# Substitutions in a nanobody designed against YloU

The target was the putative alkaline shock family protein YloU from Anaerolineaceae.

Target sequence: MDEYADTKGKTTIDPGVLIKIAKLTALSVPGVSKMAPGIHSVDNLVKKNYAQGVRIEVENNTVYADLYLVLKNHVDLFKTGQTVQKKVSRAITEMVGMDVGKINVHIEDIDYSKEETA

Starting nanobody, numbered sequentially: QVQLVESGGGLVQAGGSLRLSCAASGLTKIILAMAWFRRAPGKEREFVAAIDWSSGKTLYADSVKGRFTISRDHAKNTVSLQMNSLRPEDTAVYYCAAAVTVTGGPDDDADRYNYWGQGTRVTVSA

Folding the sequences together gives this model.
Amino acid sequence: MDEYADTKGKTTIDPGVLIKIAKLTALSVPGVSKMAPGIHSVDNLVKKNYAQGVRIEVENNTVYADLYLVLKNHVDLFKTGQTVQKKVSRAITEMVGMDVGKINVHIEDIDYSKEETA
Amino acid sequence: QVQLVESGGGLVQAGGSLRLSCAASGLTKIILAMAWFRRAPGKEREFVAAIDWSSGKTLYADSVKGRFTISRDHAKNTVSLQMNSLRPEDTAVYYCAAAVTVTGGPDDDADRYNYWGQGTRVTVSA
């Protein structure tokens, strides 16, 4: 039975599931190199709402996310960030069935490492 | 904390040129794009030009193509607008804008630009 579909009230879901969905979806976008290491603070490590460059907050069945990315060199930074935002929002609503409030995409670095020919 | 400071505005005769500059300070994040907007008296703010910070791709409003050139200086976090062949209808307050984070929700038309300057006035006399 689906325990995430709370028949007696609010839907609850492990923030770790949301973090994983957001991470994998972001990495699927062309132009994303990797998740950034993020800002490691004591609060982030104690609260299970941050991991691997993703911070999640849930209020009233509404998801708020901050994604911290490293993009590839020579990509359109803003457009790539918008694509990540849209795809993560869609993934959360379609796969988890929760509302999405805001998805903020932070570009922390650009990966200048030489890669194979385009 | 974050400030965009425009300079270079002023009074110029039609056919003349001006160069606007905008320096960004207090930024802790990578600039994604910078742009110029303008607002003529009694009118809504309109887009003038934008430049992607990494790729250097530019976009211009039709009304300024061929006359205005946007450029960027990575080292100084500065965007410039070279305005040539100025016309009286170019008279406006010109605003610098910067995008550093993609924000907003799925149903919102999020503002493309996170920070705005206070504007510099350009007056083109006949």

All structures and effects described here were predicted by a model, and none was tested experimentally.

## The CDR3 loop

The first step made the substitution P106G in the binder's CDR3. Next to the template (the best design so far, here the starting nanobody), the variant was predicted to bind worse. P106 had rested against target S89, whereas the glycine variant could not be placed reliably. Replacing rigid proline with flexible glycine may have loosened the loop.

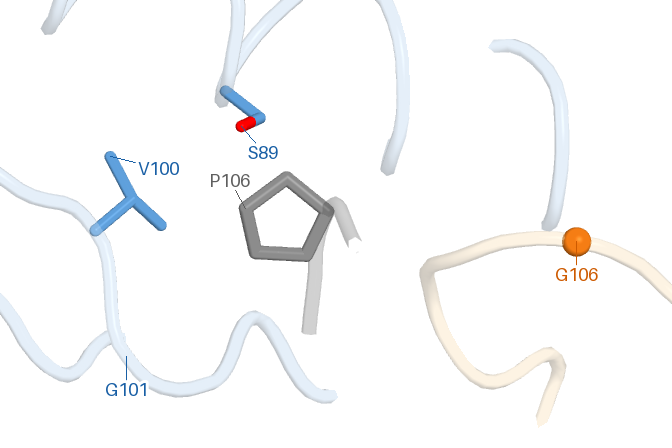
P106G, overlaid on the template's pose near target S89, V100 and G101, with the old side chain gray, the new one orange and target residues blue. Dashes in these pictures mark polar contacts in a single prediction; the description keeps to bonds found in a majority of the models.

The joint effect of T103N and R112D on predicted binding was negative. Binder T103 had touched target N104 and hydrogen-bonded through its backbone to target Q85, while binder R112 had lain against target F78. The variant's binding mode was uncertain, and the loss could not be assigned to either substitution.

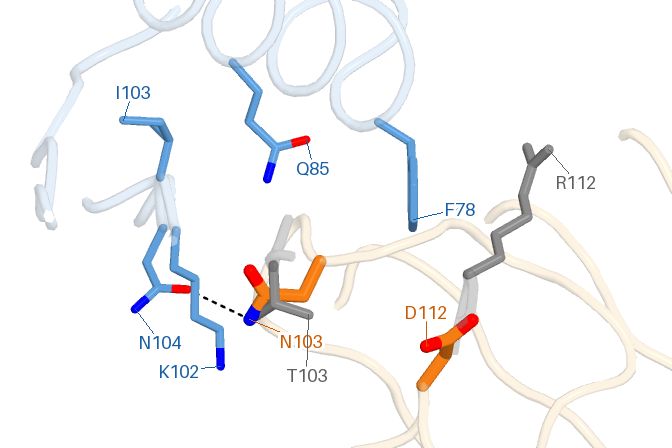
T103N and R112D, with target F78, Q85, K102, I103 and N104.

## Around target D76 and L77

The variant carrying I31V in CDR1 and D52N in CDR2 probably bound better, according to the model. Binder I31 had only grazed target L77, and valine made no steady contact. Binder D52 had pressed against target D76, bringing negative charges together; asparagine, similar in size but neutral, formed a hydrogen bond there instead.

Binder S54 also traded packing on target L77 for a hydrogen bond to its backbone. Binder A99 lost contact with target F78, and binder G104 lost its backbone bond to target Q85. Relief of repulsion plausibly outweighed these losses, although this step alone did not separate the substitutions. Both entered the template.

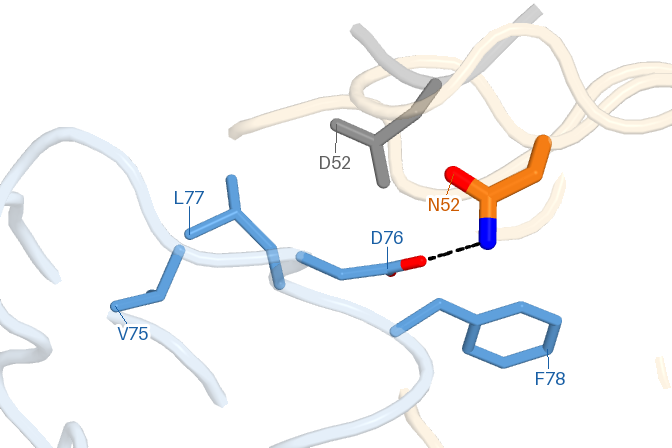
D52N, with target V75, D76, L77 and F78.

Next to this new template, the variant with S54I and D107L was predicted to bind far worse. Isoleucine lacked the hydroxyl with which binder S54 could bond to the backbone of target L77. Binder D107, in CDR3, had only brushed target F78 and Q82. No dependable complex emerged, and either hydrophobic replacement could have been responsible.

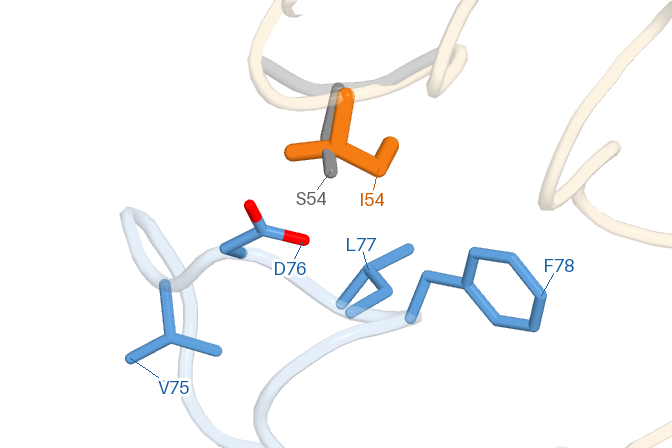
S54I, overlaid on the template's pose, with target V75, D76, L77 and F78.

Together, S54D and S55Y had a strongly negative effect on computed binding. The two binder serines had hydrogen-bonded to the target, S54 to the L77 backbone and S55 to D76. The variant had no reliable pose, but an added negative charge near target D76, a bulky ring, or both could have disrupted this polar patch.

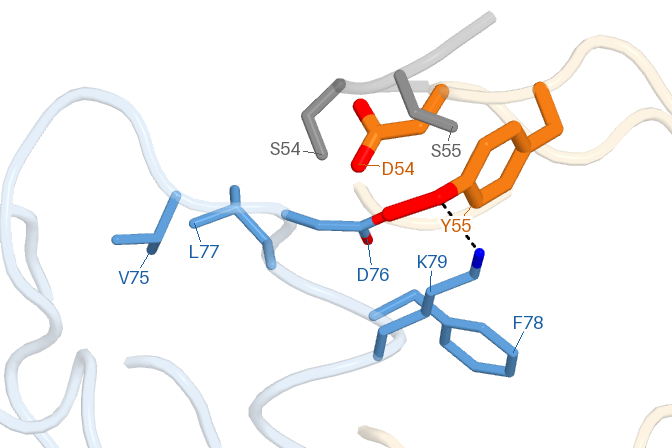
S54D and S55Y, with target V75, D76, L77, F78 and K79.

With the reversion N52D, the model indicated that binding was probably worse. Aspartate made hydrogen bonds to the backbone of target L77 and F78, but again placed its charge beside target D76. Among other shifts, binder S54 lost its bond to target L77. Because binder V31 remained, this comparison isolated the advantage of N52, which stayed in the template.

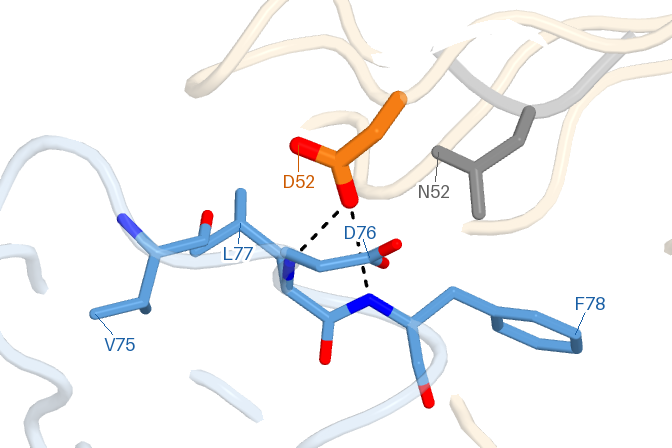
N52D, with target V75, D76, L77 and F78.

## The target helix and neighboring strand

Compared with the template, the V102E variant was predicted to bind far worse. Binder V102, in CDR3, had nestled against F78, G81 and Q82 of the target helix and V105 of the target strand, also pairing with V105 through a backbone hydrogen bond. The glutamate variant could not be positioned with confidence. Burying a longer, charged side chain in this largely nonpolar site was presumably costly.

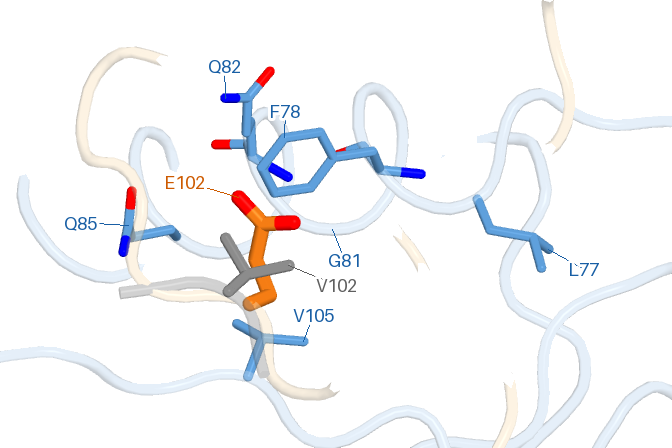
V102E, overlaid on the template's pose, with target L77, F78, G81, Q82, Q85 and V105.

The effect of A33L, in CDR1, on predicted binding was strongly positive. Alanine had already touched target F78, and leucine kept the same partner, while binder S54 regained packing against target L77. The larger hydrophobic side chain likely covered the aromatic ring more fully, filling space that a methyl group could not reach. A33L was carried forward.

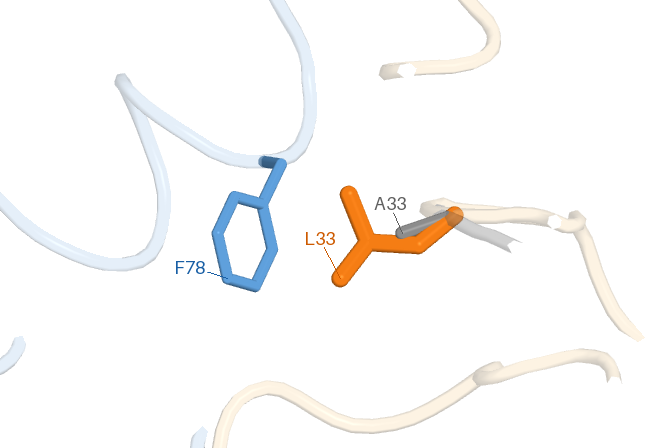
A33L, with target F78.

The G104N variant, as modelled, probably bound better. This CDR3 glycine had scarcely reached target Q85. Asparagine lay against target K102 and hydrogen-bonded to the backbone of target I103, and binder D107 now packed against target F78. The added side chain appeared to fasten the loop more securely to the target strand, and G104N joined the template.

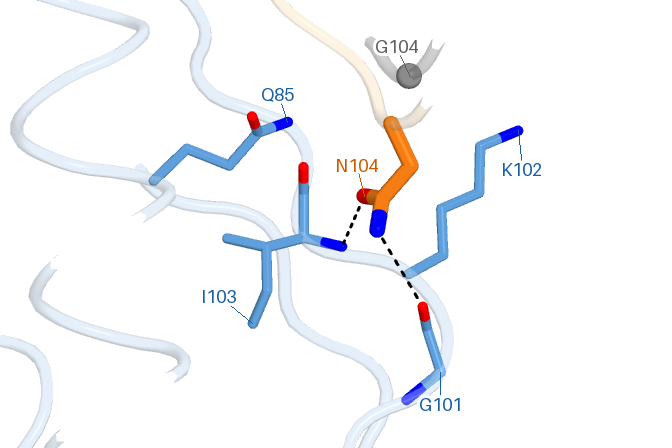
G104N, with target Q85, G101, K102 and I103.

## Target D76 and the strand at I110

Next to the updated template, a repeat of N52D was predicted to bind worse. The hydrogen bond to target D76 gave way to a close approach of like charges. The preference for asparagine thus persisted with binder L33 and N104 in place.

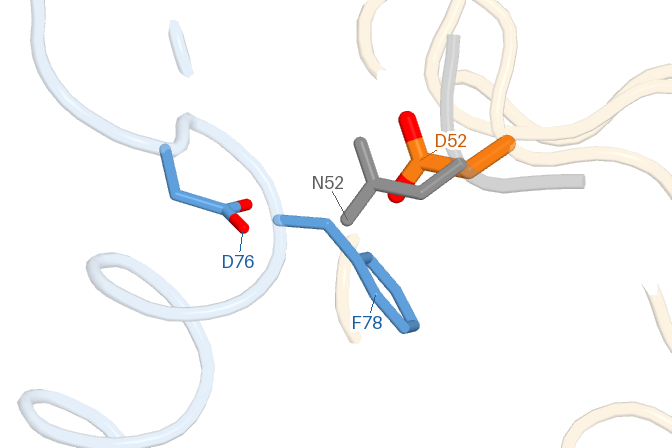
N52D, with target D76 and F78.

The computed effect of N52K on binding was strongly negative. Lysine might have been expected to replace the hydrogen bond to target D76 with a salt bridge, yet no trustworthy pose resulted. Avoiding repulsion was apparently not enough: the site seemed also to need a short side chain with suitable hydrogen-bonding geometry.

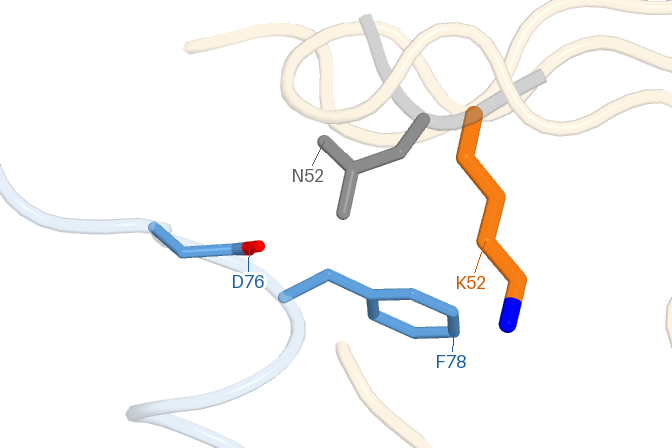
N52K, with target D76 and F78.

The variant combining I30R and N52E probably bound far worse, by the model's estimate. Binder I30, in CDR1, had packed against target I107, D109 and I110. The nanobody now adopted a different pose, with R30 against target Y112. Binder E52 touched target L77 and bonded to its backbone, but brought negative charge near target D76. Lost hydrophobic packing and renewed repulsion were both plausible causes, and neither substitution was kept.

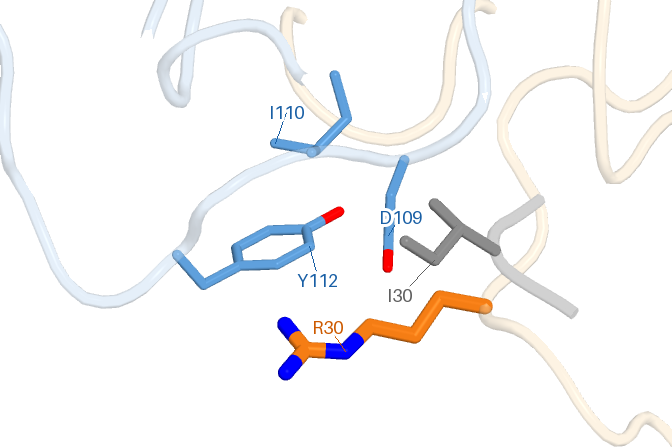
I30R, with the template overlaid on the new pose, beside target D109, I110 and Y112.

## Around target F78 and K102

Relative to the template, the R112K variant was predicted to bind far worse. Binder R112 had rested on target F78, and with lysine the complex was no longer well defined. Since the positive charge was conserved, the result suggested that arginine's flat guanidinium group or longer reach mattered beside the aromatic ring.

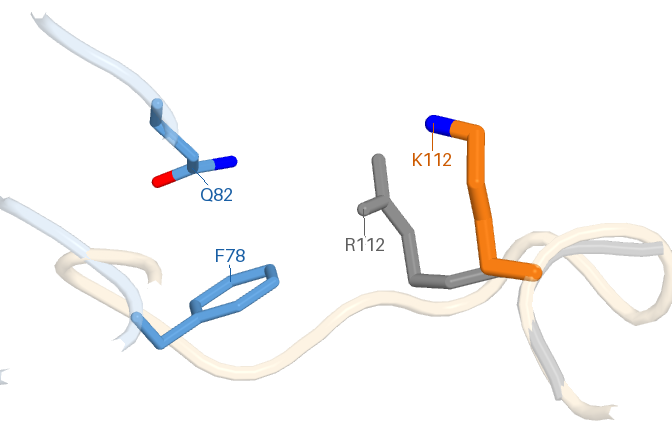
R112K, overlaid on the template's pose, with target F78 and Q82.

The effect of the binder substitution N104H on predicted binding was roughly neutral. Histidine preserved the packing on target K102 and the bond to the backbone of target I103. It also touched target Q85, and binder K57 no longer sat close to the like charge of target K79, but these changes brought no evident net gain. The template kept asparagine.

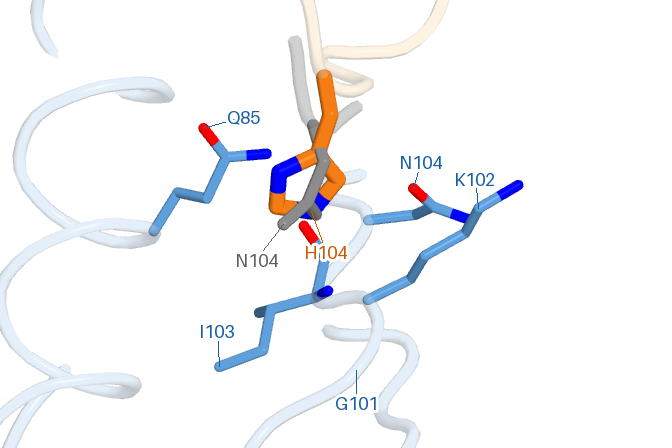
Binder N104H, with target Q85, G101, K102, I103 and N104.

The L32F variant, in the prediction, probably bound far worse. At this CDR1 position, phenylalanine contacted target L77, F78 and I107, just as leucine had, so its own partners did not explain the loss. Elsewhere, binder T101 and V102 gained hydrogen bonds to target H106 and Q85, respectively. However, binder N52 and T103 lost theirs to target D76 and Q85, and binder N104 left target K102. The larger ring may have wedged the surrounding interface out of alignment. Leucine was retained.

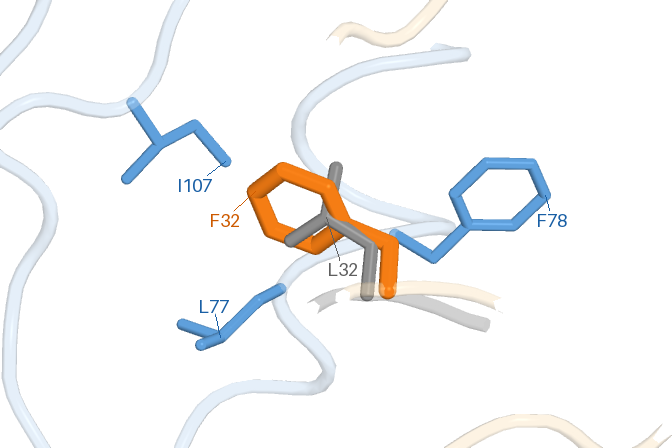
L32F, with target L77, F78 and I107.

## The interface as a whole

The best design carried I31V, A33L, D52N and G104N. Its interface was modelled with confidence, and it was predicted to bind far better than the starting nanobody.

Final sequence: QVQLVESGGGLVQAGGSLRLSCAASGLTKIVLLMAWFRRAPGKEREFVAAINWSSGKTLYADSVKGRFTISRDHAKNTVSLQMNSLRPEDTAVYYCAAAVTVTNGPDDDADRYNYWGQGTRVTVSA

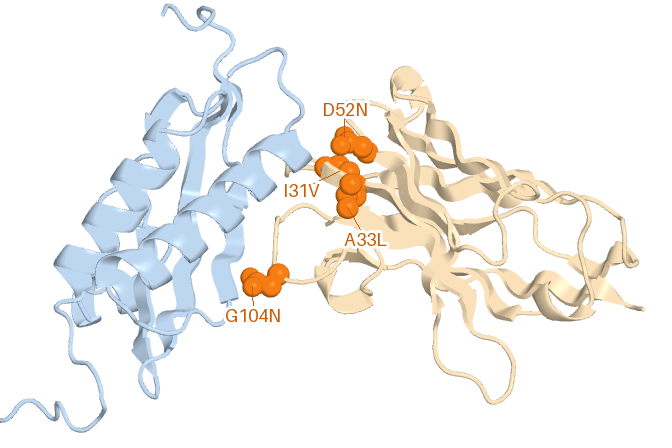
The final complex, with the target pale blue, the binder pale orange and side chains that differ from the start as orange spheres.

The predictions favored a binder that surrounded target F78 with well-fitted side chains: leucines at 32 and 33, valine at 102 and arginine at 112. Binder I30 extended the packing toward target I110. Beside target D76, they favored a short, neutral asparagine at binder position 52, with serines retained at 54 and 55, although those serines were changed only in paired substitutions. Along the target strand, the preferred CDR3 kept the backbone pairing of V102, offered asparagine or histidine at 104 to the backbone of target I103, and retained proline at 106.

In the binder, the predictions disfavored charge of either sign at 52, glutamate at 102, phenylalanine at 32, glycine at 106 and lysine at 112. Added hydrophobic bulk was favored at 33 but not at neighboring 32, suggesting that this target rewarded exact fit more than size.